# Tuning a minibinder against an Arthrobacter OmpR/PhoB-type domain

The starting design is a 75-residue helical minibinder that rests its first and third helices against an OmpR/PhoB-type domain-containing protein from an unclassified Arthrobacter. All structures and binding outcomes here are computed, not measured.

Target: MQLAAPTGSPSLSRRAVRYEGSYGSIELRGSTLRINGAPVRLAPAPLAVFGALLEARGAVLTRAHLASILPGVADAHALDMTVSRLRKALPDPRLVATVVKRGYRIPV

Starting design: MTENERANRAIDRYMEVMGNPEARRRVLRELGRDYRPLFQRMAETAEDPDDRKHARYMLYLIDKNEREEAAEAAQ

The predicted pose of the binder on its target:
Amino acid sequence: MQLAAPTGSPSLSRRAVRYEGSYGSIELRGSTLRINGAPVRLAPAPLAVFGALLEARGAVLTRAHLASILPGVADAHALDMTVSRLRKALPDPRLVATVVKRGYRIPV
Amino acid sequence: MTENERANRAIDRYMEVMGNPEARRRVLRELGRDYRPLFQRMAETAEDPDDRKHARYMLYLIDKNEREEAAEAAQ
């Protein structure tokens, strides 16, 4: 009888990314995102963008940088659509701020 | 379901697969067949400027995909 894969670690050994910002306490651990303690589900492209902004800890990431992390088409229109969908999925859209002519950040 | 809701669900289908070239091509082909008139109406008449912009972008992607598939078929 072949053994099943180990029933696992409850969410993973990956480090959590935590950030206390103006509009919420944010924790990303593996694929689990929590904002103010509540789970938030994001599609893969919005999650990738939000994760990059979290890693930047309030710094501005350029539009070119963020577009480059999107798989497939790396252009400004794809990024704009992704940010729009991200904001709609967040409990507070102010968690992602536009910095005009620069890019985006999570406000401190 | 409203037209806006249908369009947003179609955009979400694309967003789920945009990183996978084969799935992206298939989904864009299906969206062109099933949703092109909806996106055309949204691009022209939606009150939200973001909805108009994203509908235009979806039409661009659909058209680009059709051109690419036609070019591949001609080889």

The binder's Ile11, Tyr14, Met15, His54, Tyr57 and Met58 surround Met81, on a target helix. Binder Asn8 hydrogen-bonds to target Arg85, and binder Asp12 forms a salt bridge with it. Tyr57 also hydrogen-bonds to target Asp75. Every mutation is made in the binder, on the best design so far.

## Trial 1: M18V

Is M18V predicted to bind better than, worse than or the same as the starting design? Worse. Binder loop residue Met18 brushes target Ala45, Ala78 and the stretch from Leu70 to Val73. The shorter valine grazes only Pro71 to Val73, and binder Tyr14 and Met15 lose contact with target Met81 and Thr82, respectively. Methionine's reach probably helps seat this region.

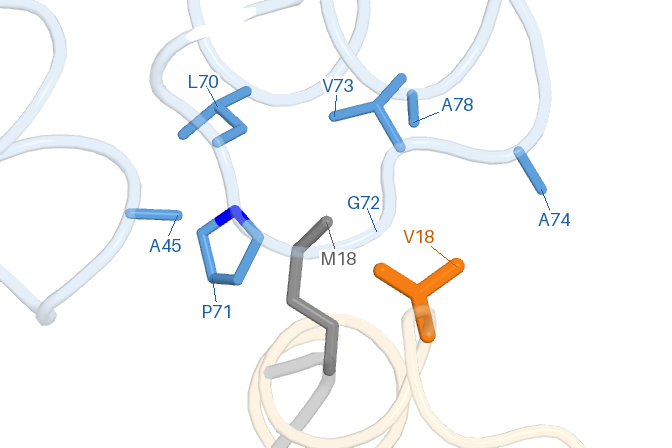
M18V near target Ala45, Pro71 and Gly72, with the old side chain gray, the new one orange and target residues blue. Each close-up shows one of several predicted models, with close polar atoms joined by dashes; the text follows the consensus of the predictions, so the two can differ.

## Trial 2: D50S

How does D50S compare with the starting design in predicted affinity? It matches it closely and is not kept. Asp50, in the third helix, only skims target Ser84, so little seems lost when serine makes no lasting contact.

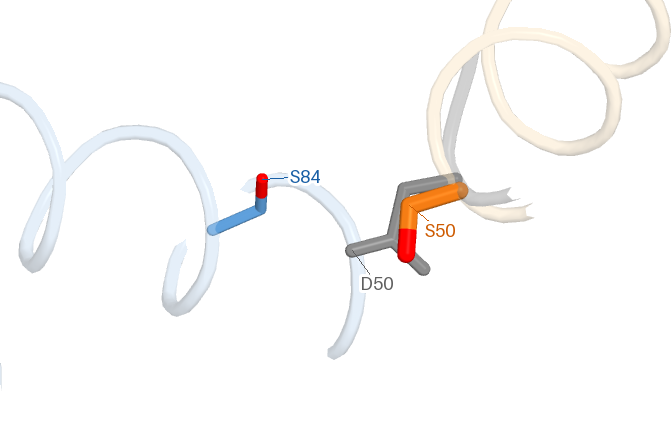
D50S beside target Ser84.

## Trial 3: M18E

True or false: M18E changes predicted binding very little. False; it deteriorates. Glutamate lies against target Pro71 but gives up methionine's other light contacts. Despite gains at binder Asn8, Met15 and Glu16, Tyr14 again leaves target Met81. A charge may also be unwelcome on this largely nonpolar patch.

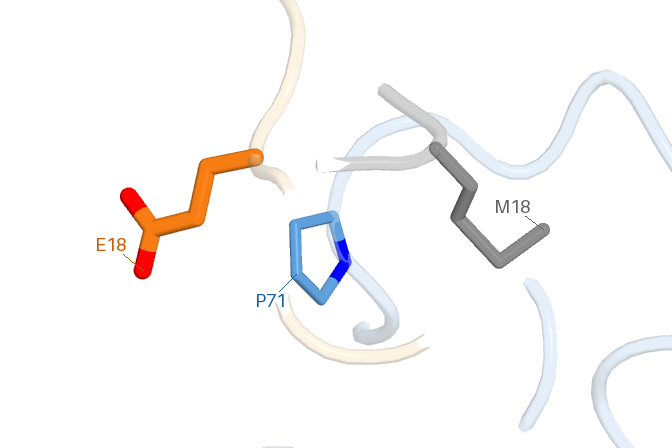
M18E near target Pro71, with the old binder overlaid on the new pose.

## Trial 4: E16G

How does E16G fare in the model? It fares worse. Glu16, in the first helix, lightly touches target Ala43 and Pro44, whereas glycine has no persistent contact. Lost reach may matter, as may glycine's tendency to loosen helices.

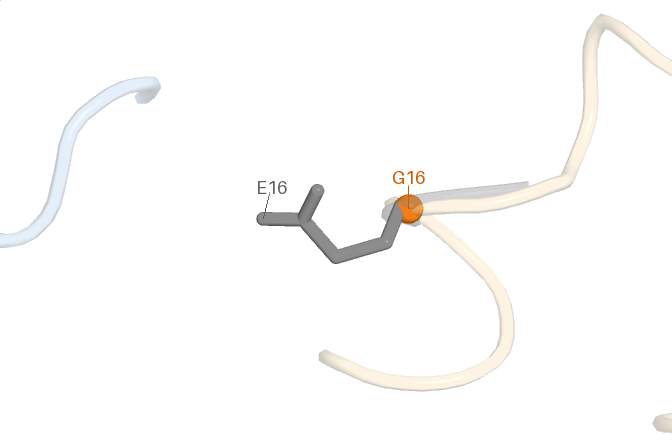
E16G, with the old binder overlaid on the new pose.

## Trial 5: G32A

Is G32A predicted to harm or help the complex? It helps and is carried forward. Neither residue at this second-helix position engages the target, but binder Glu16 gains a salt bridge with target Arg41. Alanine favors helices more than glycine does, so it may steady the fold.

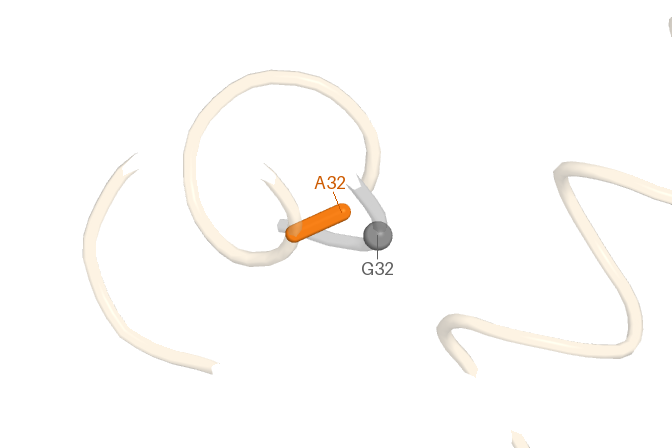
G32A, with no target residue near enough to show.

## Trial 6: R13I

Is predicted binding better, worse or the same with R13I? Better, so it joins G32A in the best design so far. Neither arginine nor isoleucine at this first-helix position has a lasting target contact, leaving the gain unexplained by the interface.

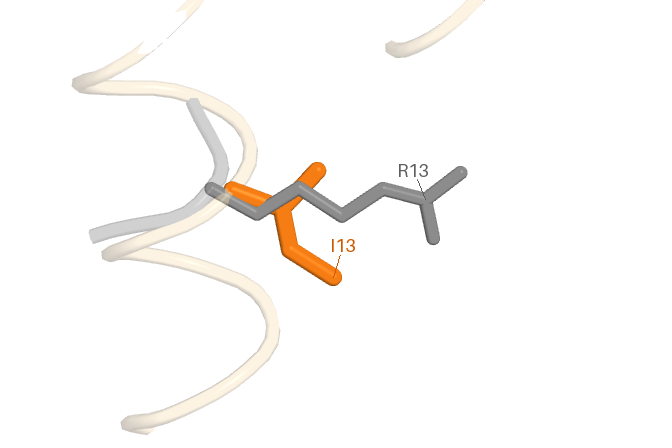
R13I, with no target residue in range.

## Trial 7: E16D

How does E16D compare with the best design so far in predicted affinity? It falls short. Glu16 now pairs with target Arg41 and rests against Ala43, while aspartate only grazes Ala43 and Pro44. Binder Met15 also loses target Pro46, and Met58 loses Met81. The charge is unchanged, which suggests that length matters.

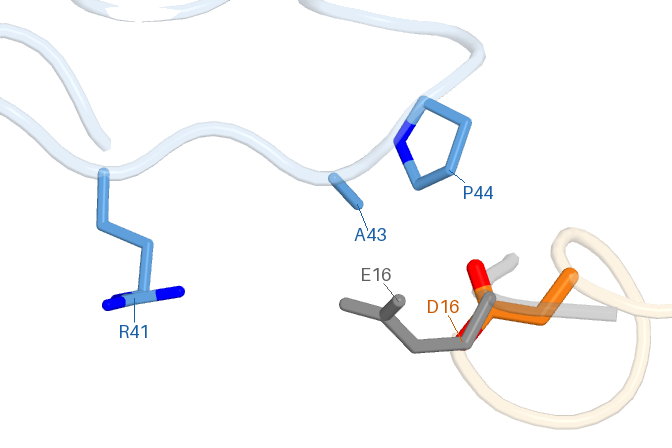
E16D near target Arg41, Ala43 and Pro44.

## Trial 8: D12I

True or false: D12I has little effect on predicted binding. False; it deteriorates sharply. Isoleucine cannot replace the first-helix salt bridge from Asp12 to target Arg85, and binder Glu16 loses its bridge to Arg41. Binder Asp51 and His54 bond to Arg85 instead, apparently without compensating.

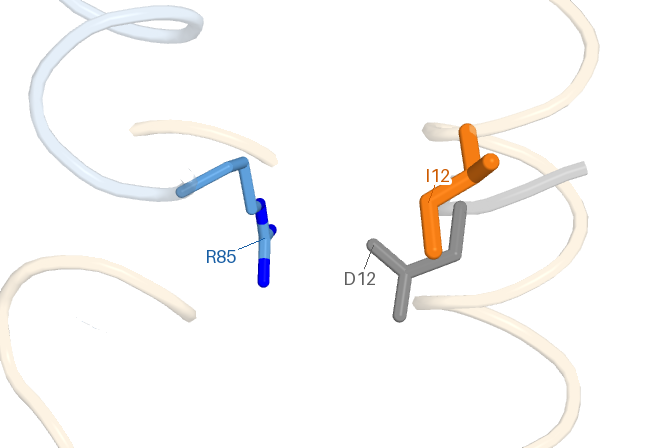
D12I beside target Arg85.

## Trial 9: D12E

How does D12E fare in the model? About as well as the best design so far, and Asp12 stays. Glutamate preserves the salt bridge with target Arg85, to which binder His54 adds a hydrogen bond. Here charge seems to count for more than length.

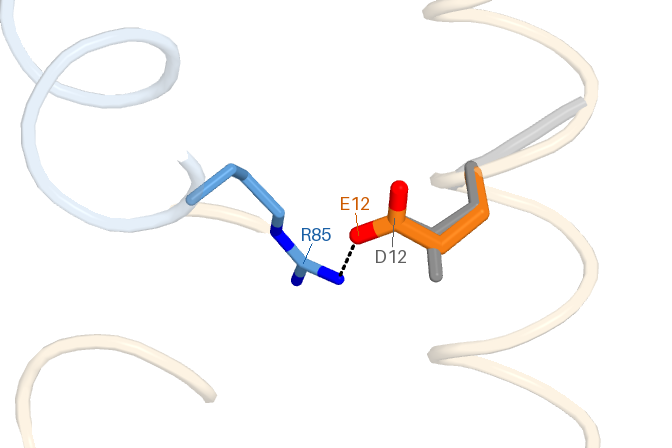
D12E beside target Arg85.

## Trial 10: N8L

Is N8L predicted to be harmful or helpful? Harmful. Leucine leans against target Arg85 but cannot make the hydrogen bond that Asn8 offers from the first helix. Binder Glu16 gains target Pro44 but loses its Arg41 bridge, while Ile11 loses Arg85 and Met15 loses Pro46. Arg85 appears to prefer a polar partner.

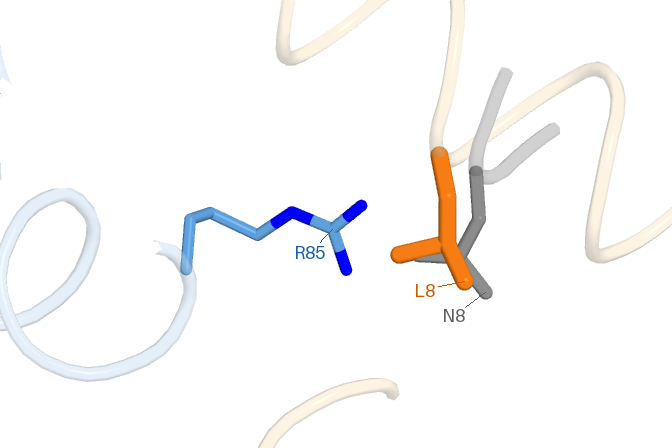
N8L beside target Arg85.

## Trial 11: D12F

Does D12F make predicted binding better or worse, or leave it the same? Far worse. Phenylalanine settles against target Ala43, which binder Glu16 loses, and the salt bridge from position 12 disappears. Binder Asp51 and His54 again bond to target Arg85. As with isoleucine, the missing negative charge is the likely cause.

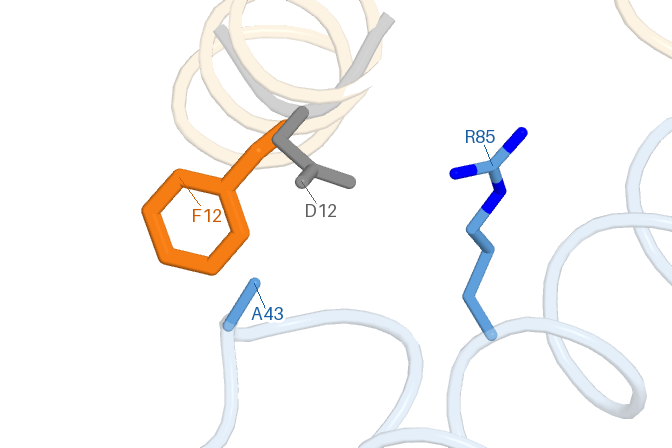
D12F near target Ala43 and Arg85.

## Trial 12: N8D

How does the predicted affinity of N8D compare with that of the best design so far? It is much the same, so Asn8 remains. Aspartate trades the hydrogen bond for salt bridges with target Arg85 and Lys88, and binder Lys53 pairs with target Asp80. The cost of stripping water from these charges may offset their attraction.

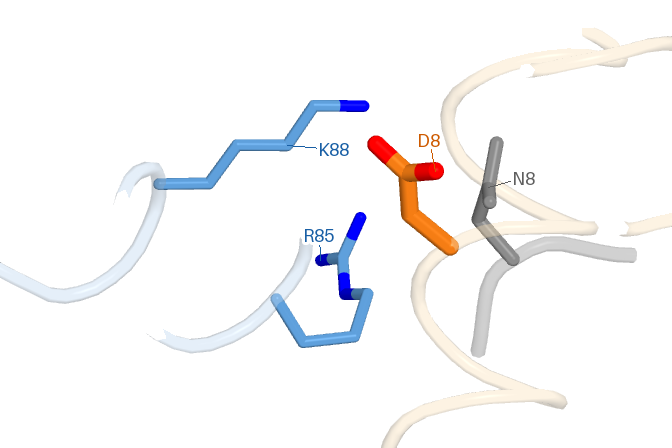
N8D near target Arg85 and Lys88.

## Trial 13: G19Q

True or false: predicted binding is largely unaffected by G19Q. False; it is much poorer. Binder loop residue Gly19 just touches target Pro71 and Gly72, while glutamine presses against Ala45 and Pro71. The loop may need a backbone shape that glycine adopts easily, or lack room for a side chain.

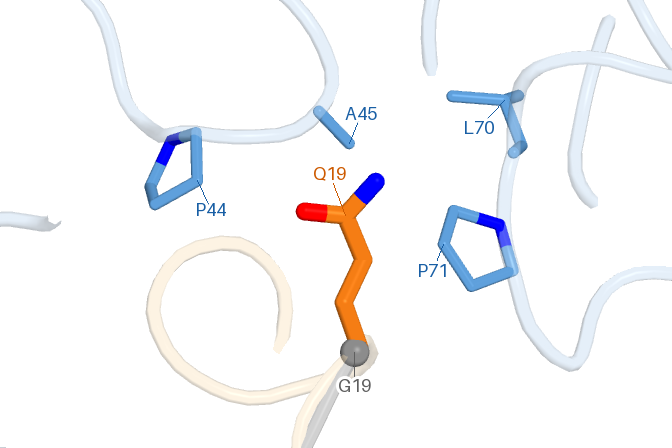
G19Q near target Ala45 and Pro71, with the old binder overlaid on the new pose.

## Trial 14: G19E

How does G19E fare in the model? It fares much worse. Glutamate lies against target Pro71, which glycine only brushes. Since neutral glutamine is also costly, losing glycine's smallness or flexibility is a likelier cause than charge.

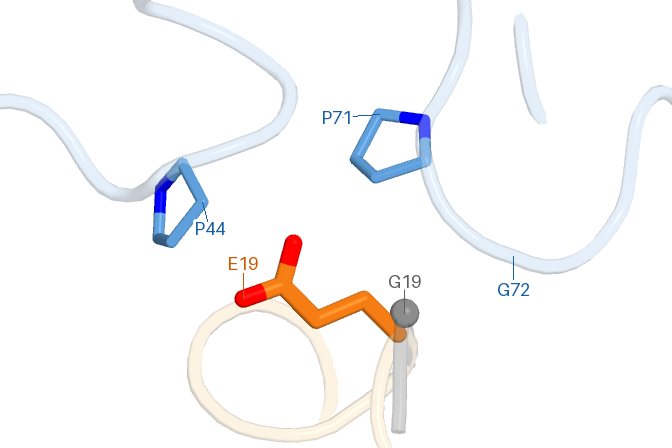
G19E near target Pro44, Pro71 and Gly72.

## Trial 15: H54N

Is H54N expected to harm or help the complex? It helps and is kept alongside G32A and R13I. Asparagine retains histidine's contact with target Met81 and adds a hydrogen bond to Ser84. Binder Asp50 now meets Ser84 and Lys53 forms a salt bridge with target Asp80, though Asp51 loses its bridge to target Lys88. The smaller side chain may let the third helix fit more snugly.

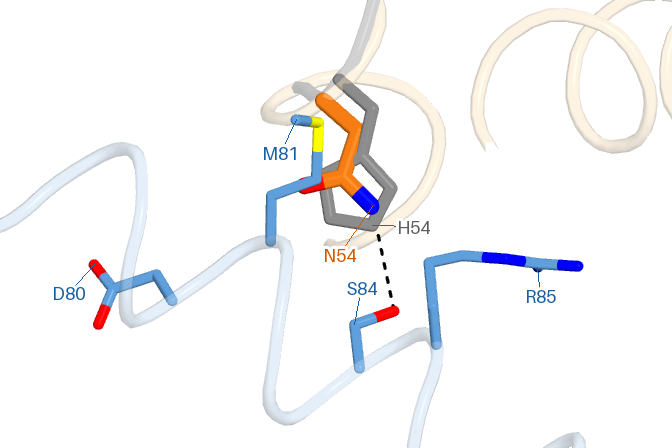
H54N among target Asp80, Met81, Ser84 and Arg85.

## Trial 16: K53Y

Is K53Y predicted to bind better than, worse than or the same as the best design so far? Worse. Tyrosine still lies against target Asp80 and hydrogen-bonds to it and His77, but lysine's salt bridge is gone. This third-helix position seems better served by a positive charge.

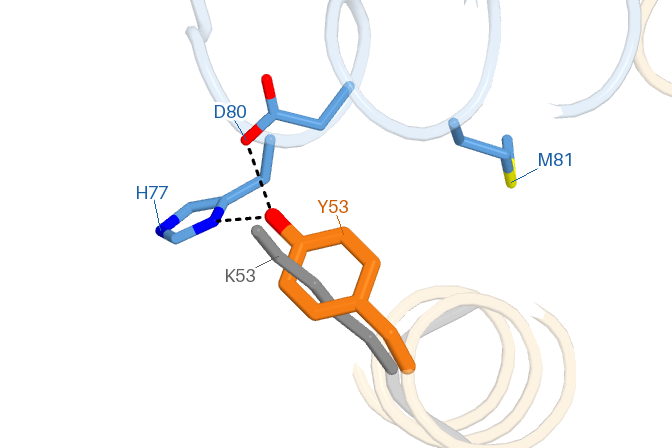
K53Y near target His77, Asp80 and Met81.

## Trial 17: R26E

How does R26E compare with the best design so far in predicted affinity? The two are about level, and Arg26 stays. Neither residue at this second-helix position engages the target, which probably explains why reversing the charge matters so little.

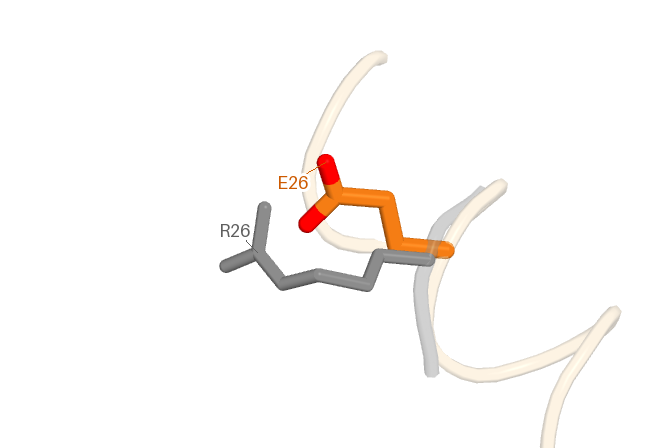
R26E, with no target residue close enough to draw.

## Trial 18: M18L

True or false: M18L scarcely alters predicted binding. False; it deteriorates. Leucine rests against target Pro71 but drops methionine's light contacts with Ala45 and Gly72. Binder Met15 trades target Pro46 for Met81 and Asp51 regains Lys88, but Asn8 loses its bond to Arg85 and Glu16 its bridge to Arg41. With valine and glutamate also worse, methionine's long, flexible, nonpolar chain seems the best fit among those tried.

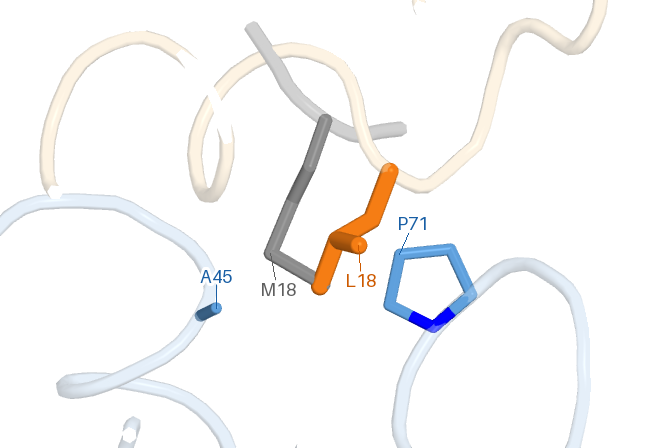
M18L near target Ala45 and Pro71.

## The final design

The best design overall carries R13I+G32A+H54N. It is predicted to bind far better than the start, with a confidently modelled interface.

Final design: MTENERANRAIDIYMEVMGNPEARRRVLRELARDYRPLFQRMAETAEDPDDRKNARYMLYLIDKNEREEAAEAAQ

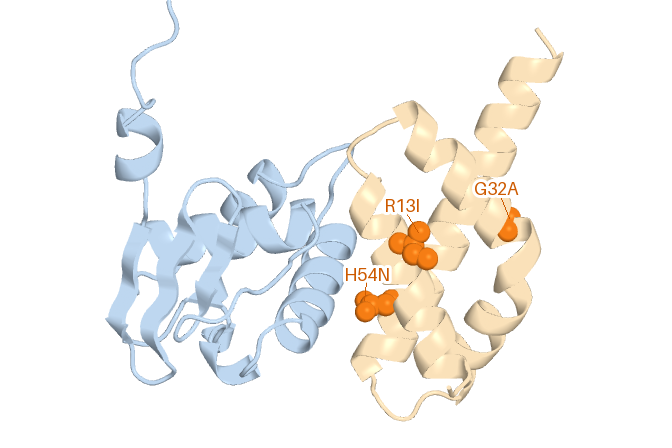
The final complex, with the target pale blue, the binder pale orange and the changed side chains as orange spheres.

## What this target wants from a binder

The predictions favor surrounding target Met81 with nonpolar and aromatic side chains, here binder Ile11, Tyr14, Tyr57 and Met58, with Met15 covering target Pro46, Thr82 and Arg85. These positions are never mutated, so their importance is inferred from contacts alone.

Around that core, the predictions favor matched polar partners. Target Arg85 is best met by aspartate or glutamate at binder position 12 and asparagine or aspartate at 8. Binder Glu16 has the length to reach target Arg41, Lys53 complements target Asp80, and the compact Asn54 hydrogen-bonds to target Ser84. In the binder's loop, the favored residues are Met18 and Gly19. Away from the interface, Ile13 and Ala32 improve predicted binding, while position 26 tolerates a charge reversal.

The changes predicted to cost most are a nonpolar residue at binder position 12 and a long polar one in place of Gly19. The predictions also argue against shortening Glu16, replacing Met18, or putting leucine at 8 or tyrosine at 53, even when the substitution brings new contacts.